# An antibody Fv against a Bacillota transcriptional repressor

The surface this antibody Fv covers on its target, a transcriptional repressor from Bacillota, takes in the N-terminus, the end of a helix and its adjoining loop, and several patches nearer the C-terminus. Every structure here is modeled, and each verdict on binding is a prediction drawn from those models, not a measurement.

Target sequence: MISLKDLKKKVKENGYKLTPQRKAILKVLIGHNKHFISAEDILKETIKIYPNLNITTIYRNLEILEDINMLHKTKDNNTALYCLICEESHHHHIICKICGKTEIIDFCPLKKFSDLVKEKNFILTDHKIELYGYCEDCKKDLNP

Starting design: VH: QITLKESGPTLVKPTQTLTLTCTVSGFDMTKVDFHWIRQPPGKALEWLGVIWLNGDKDYNAAFMSRLTITKDNSKNQVVLTMNNMDPVDTATYYCARFYYYRNKMDYWGQGTLVTVSS VL: DIQMTQSPSSLSASVGDRVTITCKASQDIFRQLAWYQQKPGKAPKLLIYDIRSRNTGVPDRFSGSGYGTDFTFTISSLQPEDIATYFCQQLYEPPLTFGQGTKLEIK

The two are predicted to dock like this:
């Protein structure tokens, strides 16, 4: 479980102040732990805590949090989605296409792909893998 | 098979210190948070505190001055210590895990009833 | 501290009835809510987490809904083995408080 206390500590340790706006954004993000959410939806919920906040302030804070490795960012069509990073090791995710629920895939195929890439006379340095599907709850909605 | 089991004294006198041990098996205890919860007879569940994955702790402010939670990964044990027991502390005490990967408090011990009386 | 208020405190229903229990948080907890079943003399059993996700082995008749401060737990068709006390819990910020409980009985 991620605590607000731990998130505040990480922000301070990386040299950033805990402004009221940033605190409100962290409260929304922890409320959506294990789910991807758009910047527009973050704004919609953050203004209930701190009024008079605009989308530009949201994007600026999301960029800062991403830069200090507190957020994972992905893209669904033309919309960026964000989720708190809750693991310290290399993991891949499966993302529900309907509700944004995420699960960790505690498996990295890098070693297998490294062998295959060597057969093609390449050296593997990086990879990016994202999986998409339907969670059990949303799966039921697909088959009425 | 995943198990948690609370053990310790069932009868404690007022002012004494309670020590309860939660012994766990069937999972990697470095990947979960451990919570202590109590339930006075016929009453609601009361959250006491947690020891997080990283060893940090948070306690309910109502009990903070009297509580200590520790863990020993080598012994598969989580320990609750509660000082200065009072008859109002009579309750069933539970340990529970919060499973980091599934975002849920999925397994609880069976609980142990602790009675505080003269 | 976040207060969790359940309604009703007790409920009597017949086998096959649809049962609804509500839980209200004193402040926005977003989606950080779980529901538990507790039978007499037993530890709580997790039924629902993240508002609507069923724990492993939990029958489909148990469901959850809501968001923010207002949450609903539903048993679509009450069975005799569902006699228990039901609790909500917020998992948003410590202390991770529970509702007072709803005692469910068969008519």
């Amino acid at each position: 479980m991620i605590s607000l206390k731990d998130l505040k500590k990480k922000v301070k340790e990386n040299g950033y102040k805990l402004t009221p706006q940033r605190k409100a954004i962290l409260k929304v993000l922890i409320g959506h732990n294990k789910h991807f959410i758009s910047a527009e939806d973050i704004l919609k919920e953050t203004i209930k805590i701190y009024p008079n906040l605009n989308i530009t302030t949201i994007y600026r804070n999301l960029e800062i949090l991403e830069d200090i490795n507190m957020l994972h960012k992905t893209k669904d069509n033309n919309t960026a989605l964000y989720c708190l990073i809750c693991e310290e090791s290399h993991h891949h995710h499966i993302i529900c296409k309907i509700c944004g629920k995420t699960e960790i895939i505690d498996f990295c195929p890098l070693k297998k792909f490294s062998d295959l890439v060597k057969e093609k006379n390449f050296i593997l340095t990086d990879h990016k893998i994202e999986l998409y599907g339907y969670c059990e709850d949303c799966k039921k909605d697909l088959n009425p | 098979q995943i198990t948690l089991k609370e053990s310790g004294p069932t009868l404690v006198k007022p002012t004494q210190t309670l020590t309860l041990t939660c012994t766990v098996s069937g999972f990697d205890m470095t990947k979960v948070d451990f919570h202590w919860i109590r339930q006075p007879p016929g009453k609601a569940l009361e959250w006491l505190g947690v020891i997080w994955l990283n060893g940090d702790k948070d306690y309910n402010a109502a009990f903070m001055s009297r509580l200590t939670i520790t863990k020993d990964n080598s012994k598969n044990q989580v320990v609750l210590t509660m000082n200065n027991m009072d008859p109002v502390d009579t309750a069933t005490y539970y340990c529970a895990r919060f499973y980091y990967y599934r975002n849920k408090m999925d397994y609880w011990g069976q609980g142990t009833l602790v009675t505080v009386s003269s | 501290d976040i207060q969790m208020t359940q309604s009703p405190s007790s409920l009597s229903a017949s086998v096959g009835d649809r049962v609804t229990i509500t839980c209200k948080a004193s402040q926005d907890i977003f989606r950080q809510l779980a529901w538990y079943q507790q039978k007499p003399g037993k530890a709580p059993k997790l039924l629902i987490y993240d508002i609507r996700s069923r724990n492993t082995g939990v029958p489909d008749r148990f469901s959850g809904s809501g968001y923010g401060t207002d949450f609903t737990f539903t048993i679509s068709s009450l069975q005799p083995e569902d006699i228990a006390t039901y609790f909500c819990q917020q998992l948003y910020e410590p202390p991770l408080t529970f509702g007072q409980g709803t005692k469910l009985e068969i008519k």

Numbering is sequential along each chain and follows no antibody scheme. Each round alters the current lead, initially the starting design, and only improvements are carried forward.

## The heavy-chain loops and their light-chain neighbors

In round 1, heavy-chain Y101D with light-chain S53K is predicted to impair binding severely. Heavy-chain Tyr101 rests against target Ile104, and light-chain Ser53 hydrogen-bonds to target Lys101 and Asp137. The variant has no reliable pose. Putting a charge by the isoleucine or a lysine by another lysine could each be costly.

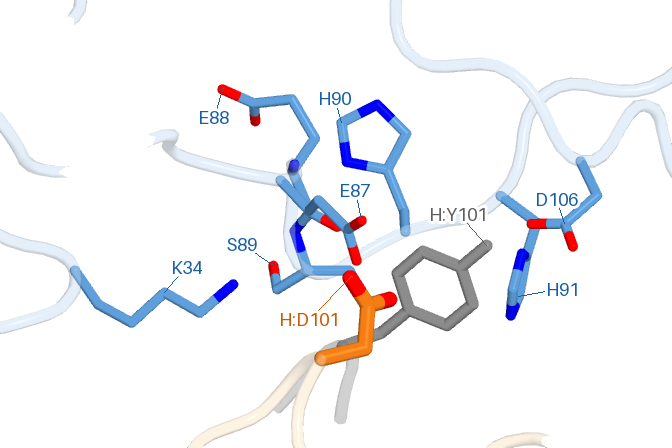
Heavy-chain Y101D near target Lys34, Glu87 and His91, with the old side chain gray, the new one orange and target residues blue. Each close-up shows one of several predicted models, with close polar atoms joined by dashes; the text follows the consensus of the predictions, so the two can differ.

If the binder takes heavy-chain D33L with light-chain R52S and L91F, as in round 2, its complex is expected to form far less readily. Heavy-chain Asp33 hydrogen-bonds to the backbone of target Met1, which a leucine side chain cannot do. Light-chain Arg52 and Leu91 only graze target Asp137 and Met1, respectively. The lost bond is a plausible cause, though the variant cannot be placed with confidence.

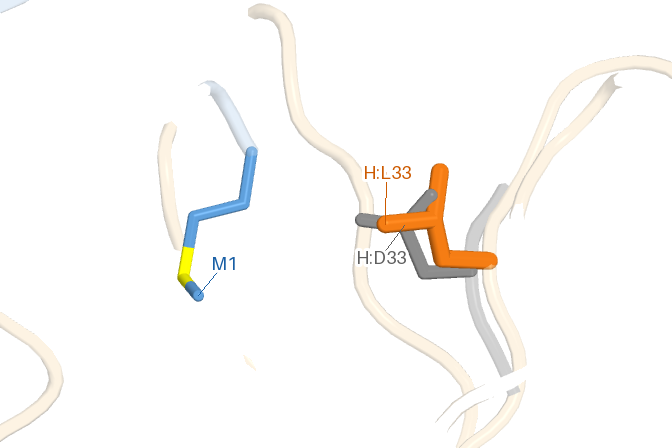
Heavy-chain D33L beside target Met1, laid onto the earlier design's pose.

## The light chain at the histidine loop and nearby charges

Round 3 pairs light-chain R31Q and S53Q, and the computed verdict is a large loss. Light-chain Arg31 lies against target His32 and His35 and hydrogen-bonds to the latter. The glutamines may disturb both this contact and the bonds of light-chain Ser53, but no dependable pose shows which matters.

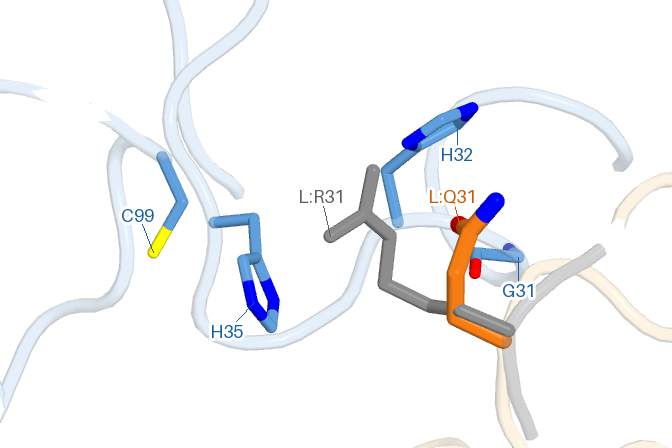
Light-chain R31Q near target Gly31, His32 and His35, laid onto the earlier design's pose.

The light-chain S53A variant of round 4 is predicted to bind about as strongly as the current lead. Alanine gives up the hydrogen bonds to target Lys101 and Asp137. Meanwhile, heavy-chain Tyr100 reaches target Met1, and light-chain Arg31 gains a backbone bond to target Gly31. The serine's bonds seem dispensable, perhaps because water serves these charged partners equally well.

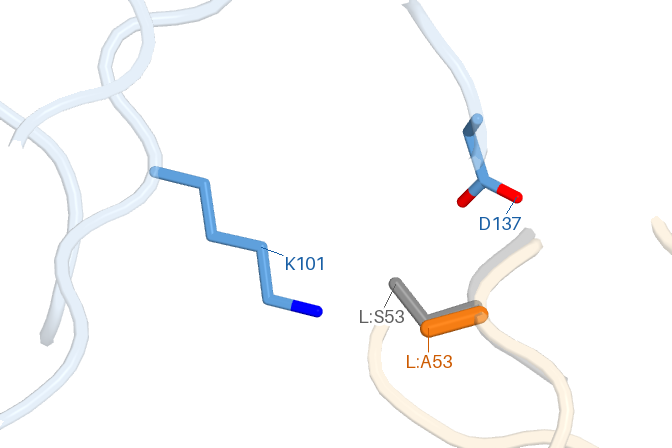
Light-chain S53A beside target Lys101 and Asp137.

In round 5, heavy-chain N54S with light-chain R31T makes little difference to predicted binding. The heavy-chain change removes only a glancing contact with target Asp6. The threonine loses arginine's hydrogen bond to target His35 but still touches that ring and bonds to the backbone of target Gly31, while light-chain Phe30 picks up target His32. These new contacts may offset the old.

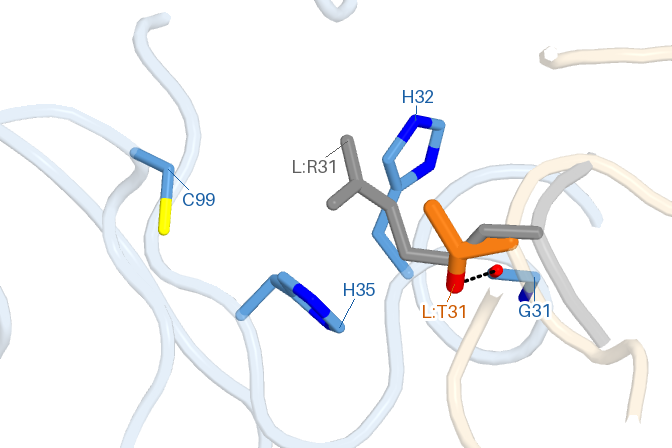
Light-chain R31T near target Gly31, His32 and His35.

## The helix end and the N-terminal methionine

With round 6's heavy-chain Y100N and N103L and light-chain Y92W, the complex is expected to form much less readily. Heavy-chain Tyr100 covers target Cys86 and Glu87, and heavy-chain Asn103 meets target Lys34. Light-chain Tyr92 lies over target Ile30 and Gly31 and bonds to the backbone of target Lys27. Tryptophan is bulkier and lacks the hydroxyl, but with three changes and an uncertain pose, the cause stays open.

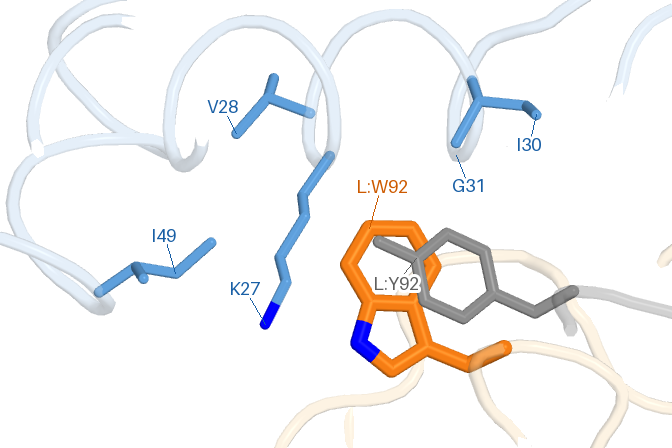
Light-chain Y92W near target Lys27, Ile30 and Gly31.

Round 7 combines heavy-chain D33M with light-chain R54H and Y92D, for a heavy predicted loss. No trustworthy pose emerges. Replacing light-chain Arg54 should ease its repulsion with target Lys140, but any relief may be outweighed by removing the aspartate bonded to target Met1 and the ring covering the helix end.

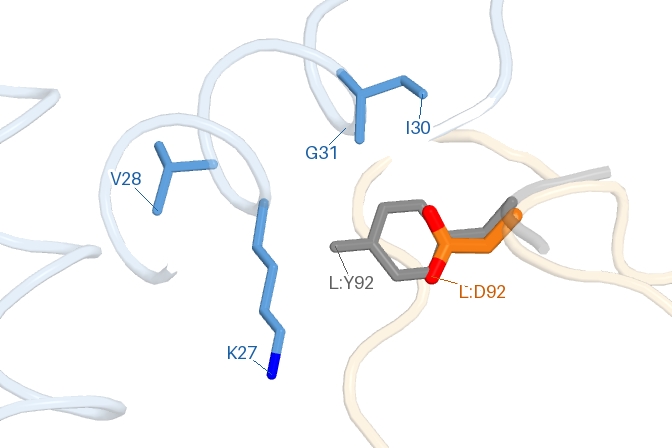
Light-chain Y92D near target Lys27, Ile30 and Gly31, laid onto the earlier design's pose.

The round 8 variant, heavy-chain F98R with light-chain R54N and L91W, is predicted to bind far less strongly. Again the like charge near target Lys140 goes, and again the pose is unresolved. Heavy-chain Phe98 presses on target Met1, which light-chain Leu91 brushes, so a charge or a large ring may fit poorly around that nonpolar side chain.

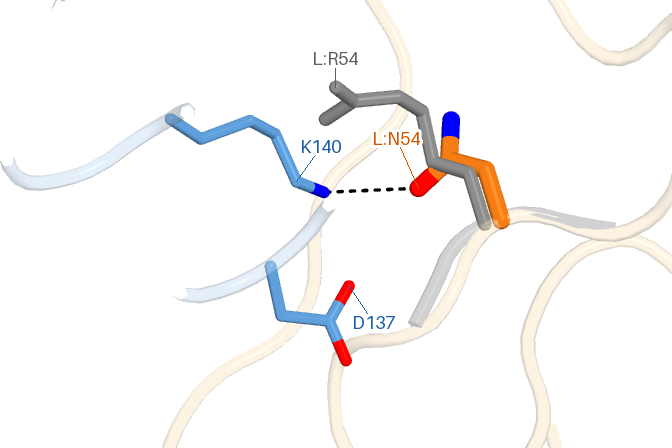
Light-chain R54N near target Asp137 and Lys140.

In round 9, heavy-chain D33W with light-chain L91F is expected to impair binding. Both enlarge residues beside target Met1, and the model cannot settle on a placement. Every replacement of heavy-chain Asp33 has accompanied a loss, suggesting that its bond to the target backbone matters, although none is tested alone.

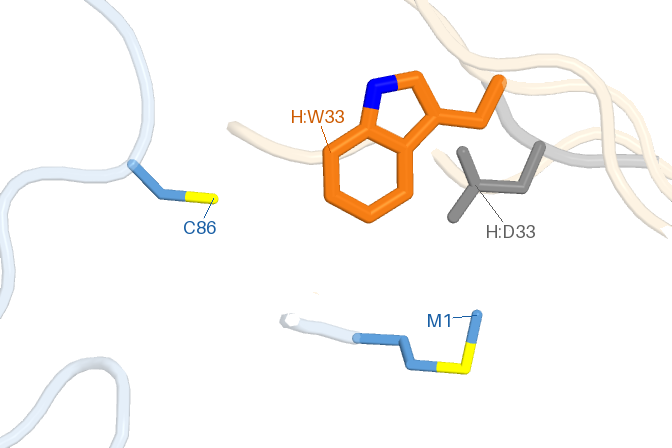
Heavy-chain D33W near target Met1 and Cys86.

## The histidine loop and the surface under CDR-H3

If the binder undergoes light-chain R31H, as in round 10, the modeled complex forms less readily. Arginine's contacts with target His32 and His35 give way to an uncertain pose. Since threonine is tolerated here, charge alone is an unlikely explanation. A rigid imidazole may reproduce neither arginine's reach nor threonine's bonding to the backbone.

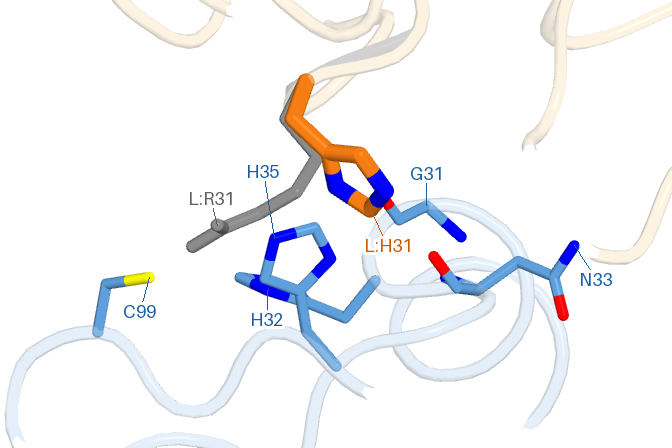
Light-chain R31H near target His32, Asn33 and His35, laid onto the earlier design's pose.

Round 11 tests heavy-chain R102P, and the computed verdict is neutral. Arginine forms a salt bridge with target Glu103, whereas proline makes no lasting contact. The bridge apparently adds little, as is common for ion pairs that compete with water.

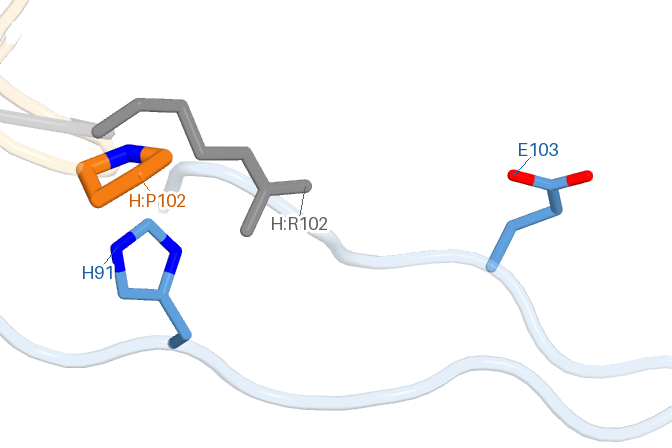
Heavy-chain R102P near target His91 and Glu103.

Round 12's variant, heavy-chain Y100F and N103D with light-chain D50G, is predicted to bind much less strongly. It removes a hydroxyl near target Cys86 and Glu87, adds a charge by target Lys34, and deletes the side chain resting on target His35. Without a credible pose, these effects cannot be separated.

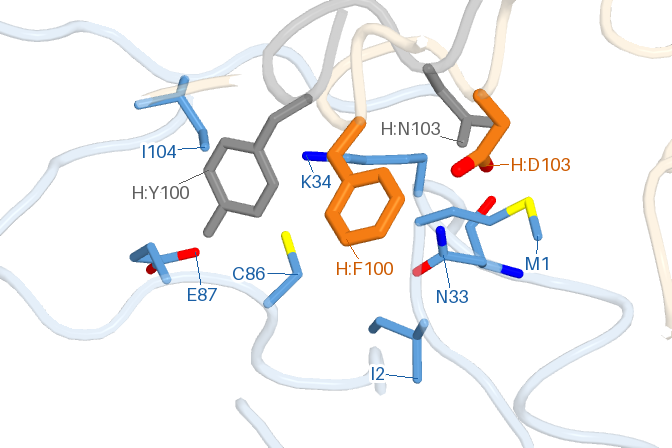
Heavy-chain Y100F and N103D near target Lys34, Cys86 and Glu87, laid onto the earlier design's pose.

In round 13, heavy-chain Y100R is predicted to improve binding, and the variant becomes the current lead. Where tyrosine sits against target Cys86 and Glu87, arginine only skims them, along with target Met1 and Lys34. New hydrogen bonds appear elsewhere: heavy-chain Tyr101 to target Lys34, heavy-chain Asn103 to target Asn33, and light-chain Arg31 to target Gly31. The flexible arginine may let its neighbors settle while complementing the nearby glutamate's charge.

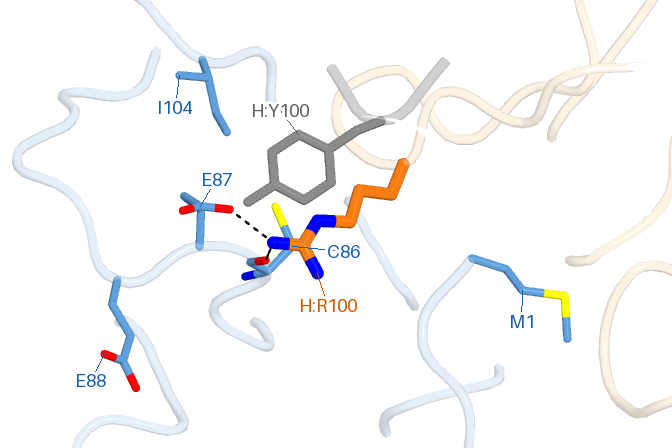
Heavy-chain Y100R near target Met1, Cys86, Glu87 and Glu88.

When round 14 adds heavy-chain Y99D and Y101N, the complex is expected to form more readily, and both changes join the current lead. Heavy-chain position 99 has no stable target contact before or after. The asparagine stays on target Ile104 but sheds tyrosine's contacts with target Lys34, Cys86 and Glu87. Light-chain Asp50 gains a hydrogen bond to target His35, while salt bridges from heavy-chain Arg102 to target Glu103 and light-chain Arg54 to target Asp137 disappear. These contacts do not readily explain the gain.

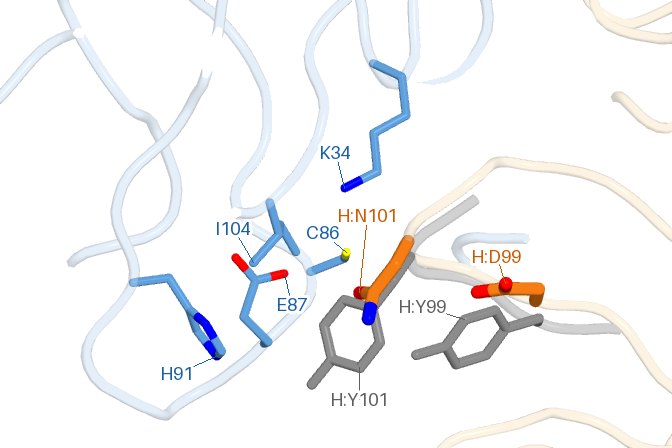
Heavy-chain Y101N and Y99D with target Lys34, Glu87 and Ile104.

## The methionine pocket and the light-chain periphery

Round 15 brings light-chain S53N and L96H, and the predicted verdict is a loss. Asparagine drops serine's bonds to target Lys101 and Asp137, while histidine, like leucine, touches target Met1. Light-chain Leu91 gains contact with that methionine as light-chain Pro94 loses it. Light-chain Arg52 also loses a salt bridge to target Asp141, and light-chain Tyr92 its packing against target Lys27. Because alanine can replace the serine, suspicion falls on a polar ring in the pocket or on asparagine's extra bulk.

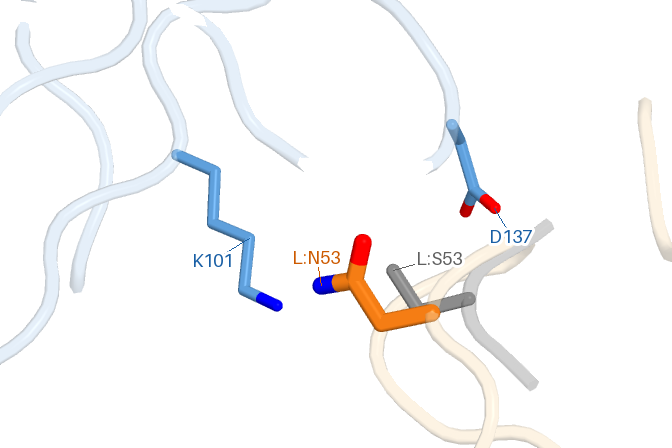
Light-chain S53N near target Lys101 and Asp137.

The round 16 variant, heavy-chain F98Y with light-chain L91I and P94V, is predicted to bind more strongly and becomes the current lead. Tyrosine and valine lie against target Met1 as their predecessors do, and isoleucine remains at its fringe. Light-chain Tyr92 stops packing against target Lys27. A subtly better fit around the methionine is plausible, but the contacts single out no change.

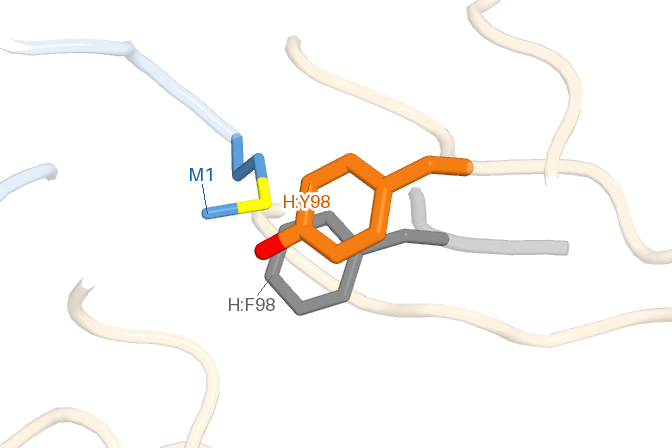
Heavy-chain F98Y beside target Met1.

In round 17, light-chain L33V makes essentially no difference to predicted binding, so the current lead stands. Neither side chain holds a contact with the target. Heavy-chain Asn103 slips off target Lys34 at no apparent cost.

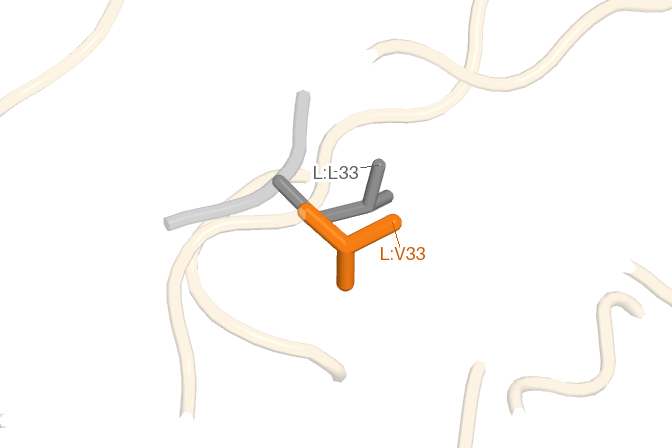
Light-chain L33V, with no target residue close enough to be drawn.

## The interface as a whole

The best design is that of round 16, carrying heavy-chain F98Y, Y99D, Y100R and Y101N with light-chain L91I and P94V. It is predicted to bind far better than the start, and its interface is modeled with confidence.

Final design: VH: QITLKESGPTLVKPTQTLTLTCTVSGFDMTKVDFHWIRQPPGKALEWLGVIWLNGDKDYNAAFMSRLTITKDNSKNQVVLTMNNMDPVDTATYYCARYDRNRNKMDYWGQGTLVTVSS VL: DIQMTQSPSSLSASVGDRVTITCKASQDIFRQLAWYQQKPGKAPKLLIYDIRSRNTGVPDRFSGSGYGTDFTFTISSLQPEDIATYFCQQIYEVPLTFGQGTKLEIK

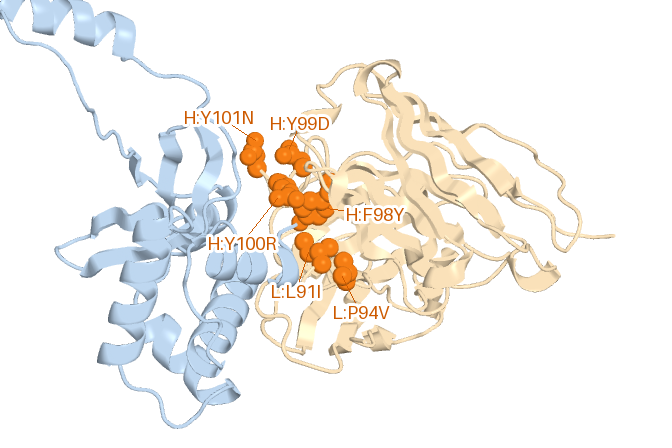
The final complex, with the target pale blue, the binder pale orange and side chains that differ from the start as orange spheres.

The predictions favor aromatic and aliphatic walls around target Met1, supplied by heavy-chain Trp52 and Tyr98 and light-chain Val94 and Leu96. At the target's helix end and histidine loop, the preferred design keeps the rings of light-chain Phe30, Tyr67 and Tyr92, with hydrogen bonds from light-chain Arg31, Gln32 and Asp50. In CDR-H3, the models prefer heavy-chain Arg100, the only gain traced to a single change, flanked by the smaller polar pair Asp99 and Asn101. Heavy-chain Asp58 and light-chain Asp60 pair with target Lys5 and Lys140, though their worth is untested, while the side-chain bonds of heavy-chain Arg102 and light-chain Ser53 appear optional.

The predictions disfavor histidine at light-chain position 31. On the weaker evidence of combined changes, they also argue against replacing heavy-chain Asp33 or light-chain Tyr92, enlarging light-chain Ser53, putting an aromatic ring at light-chain position 91, or swapping the methionine pocket's nonpolar walls for arginine or histidine.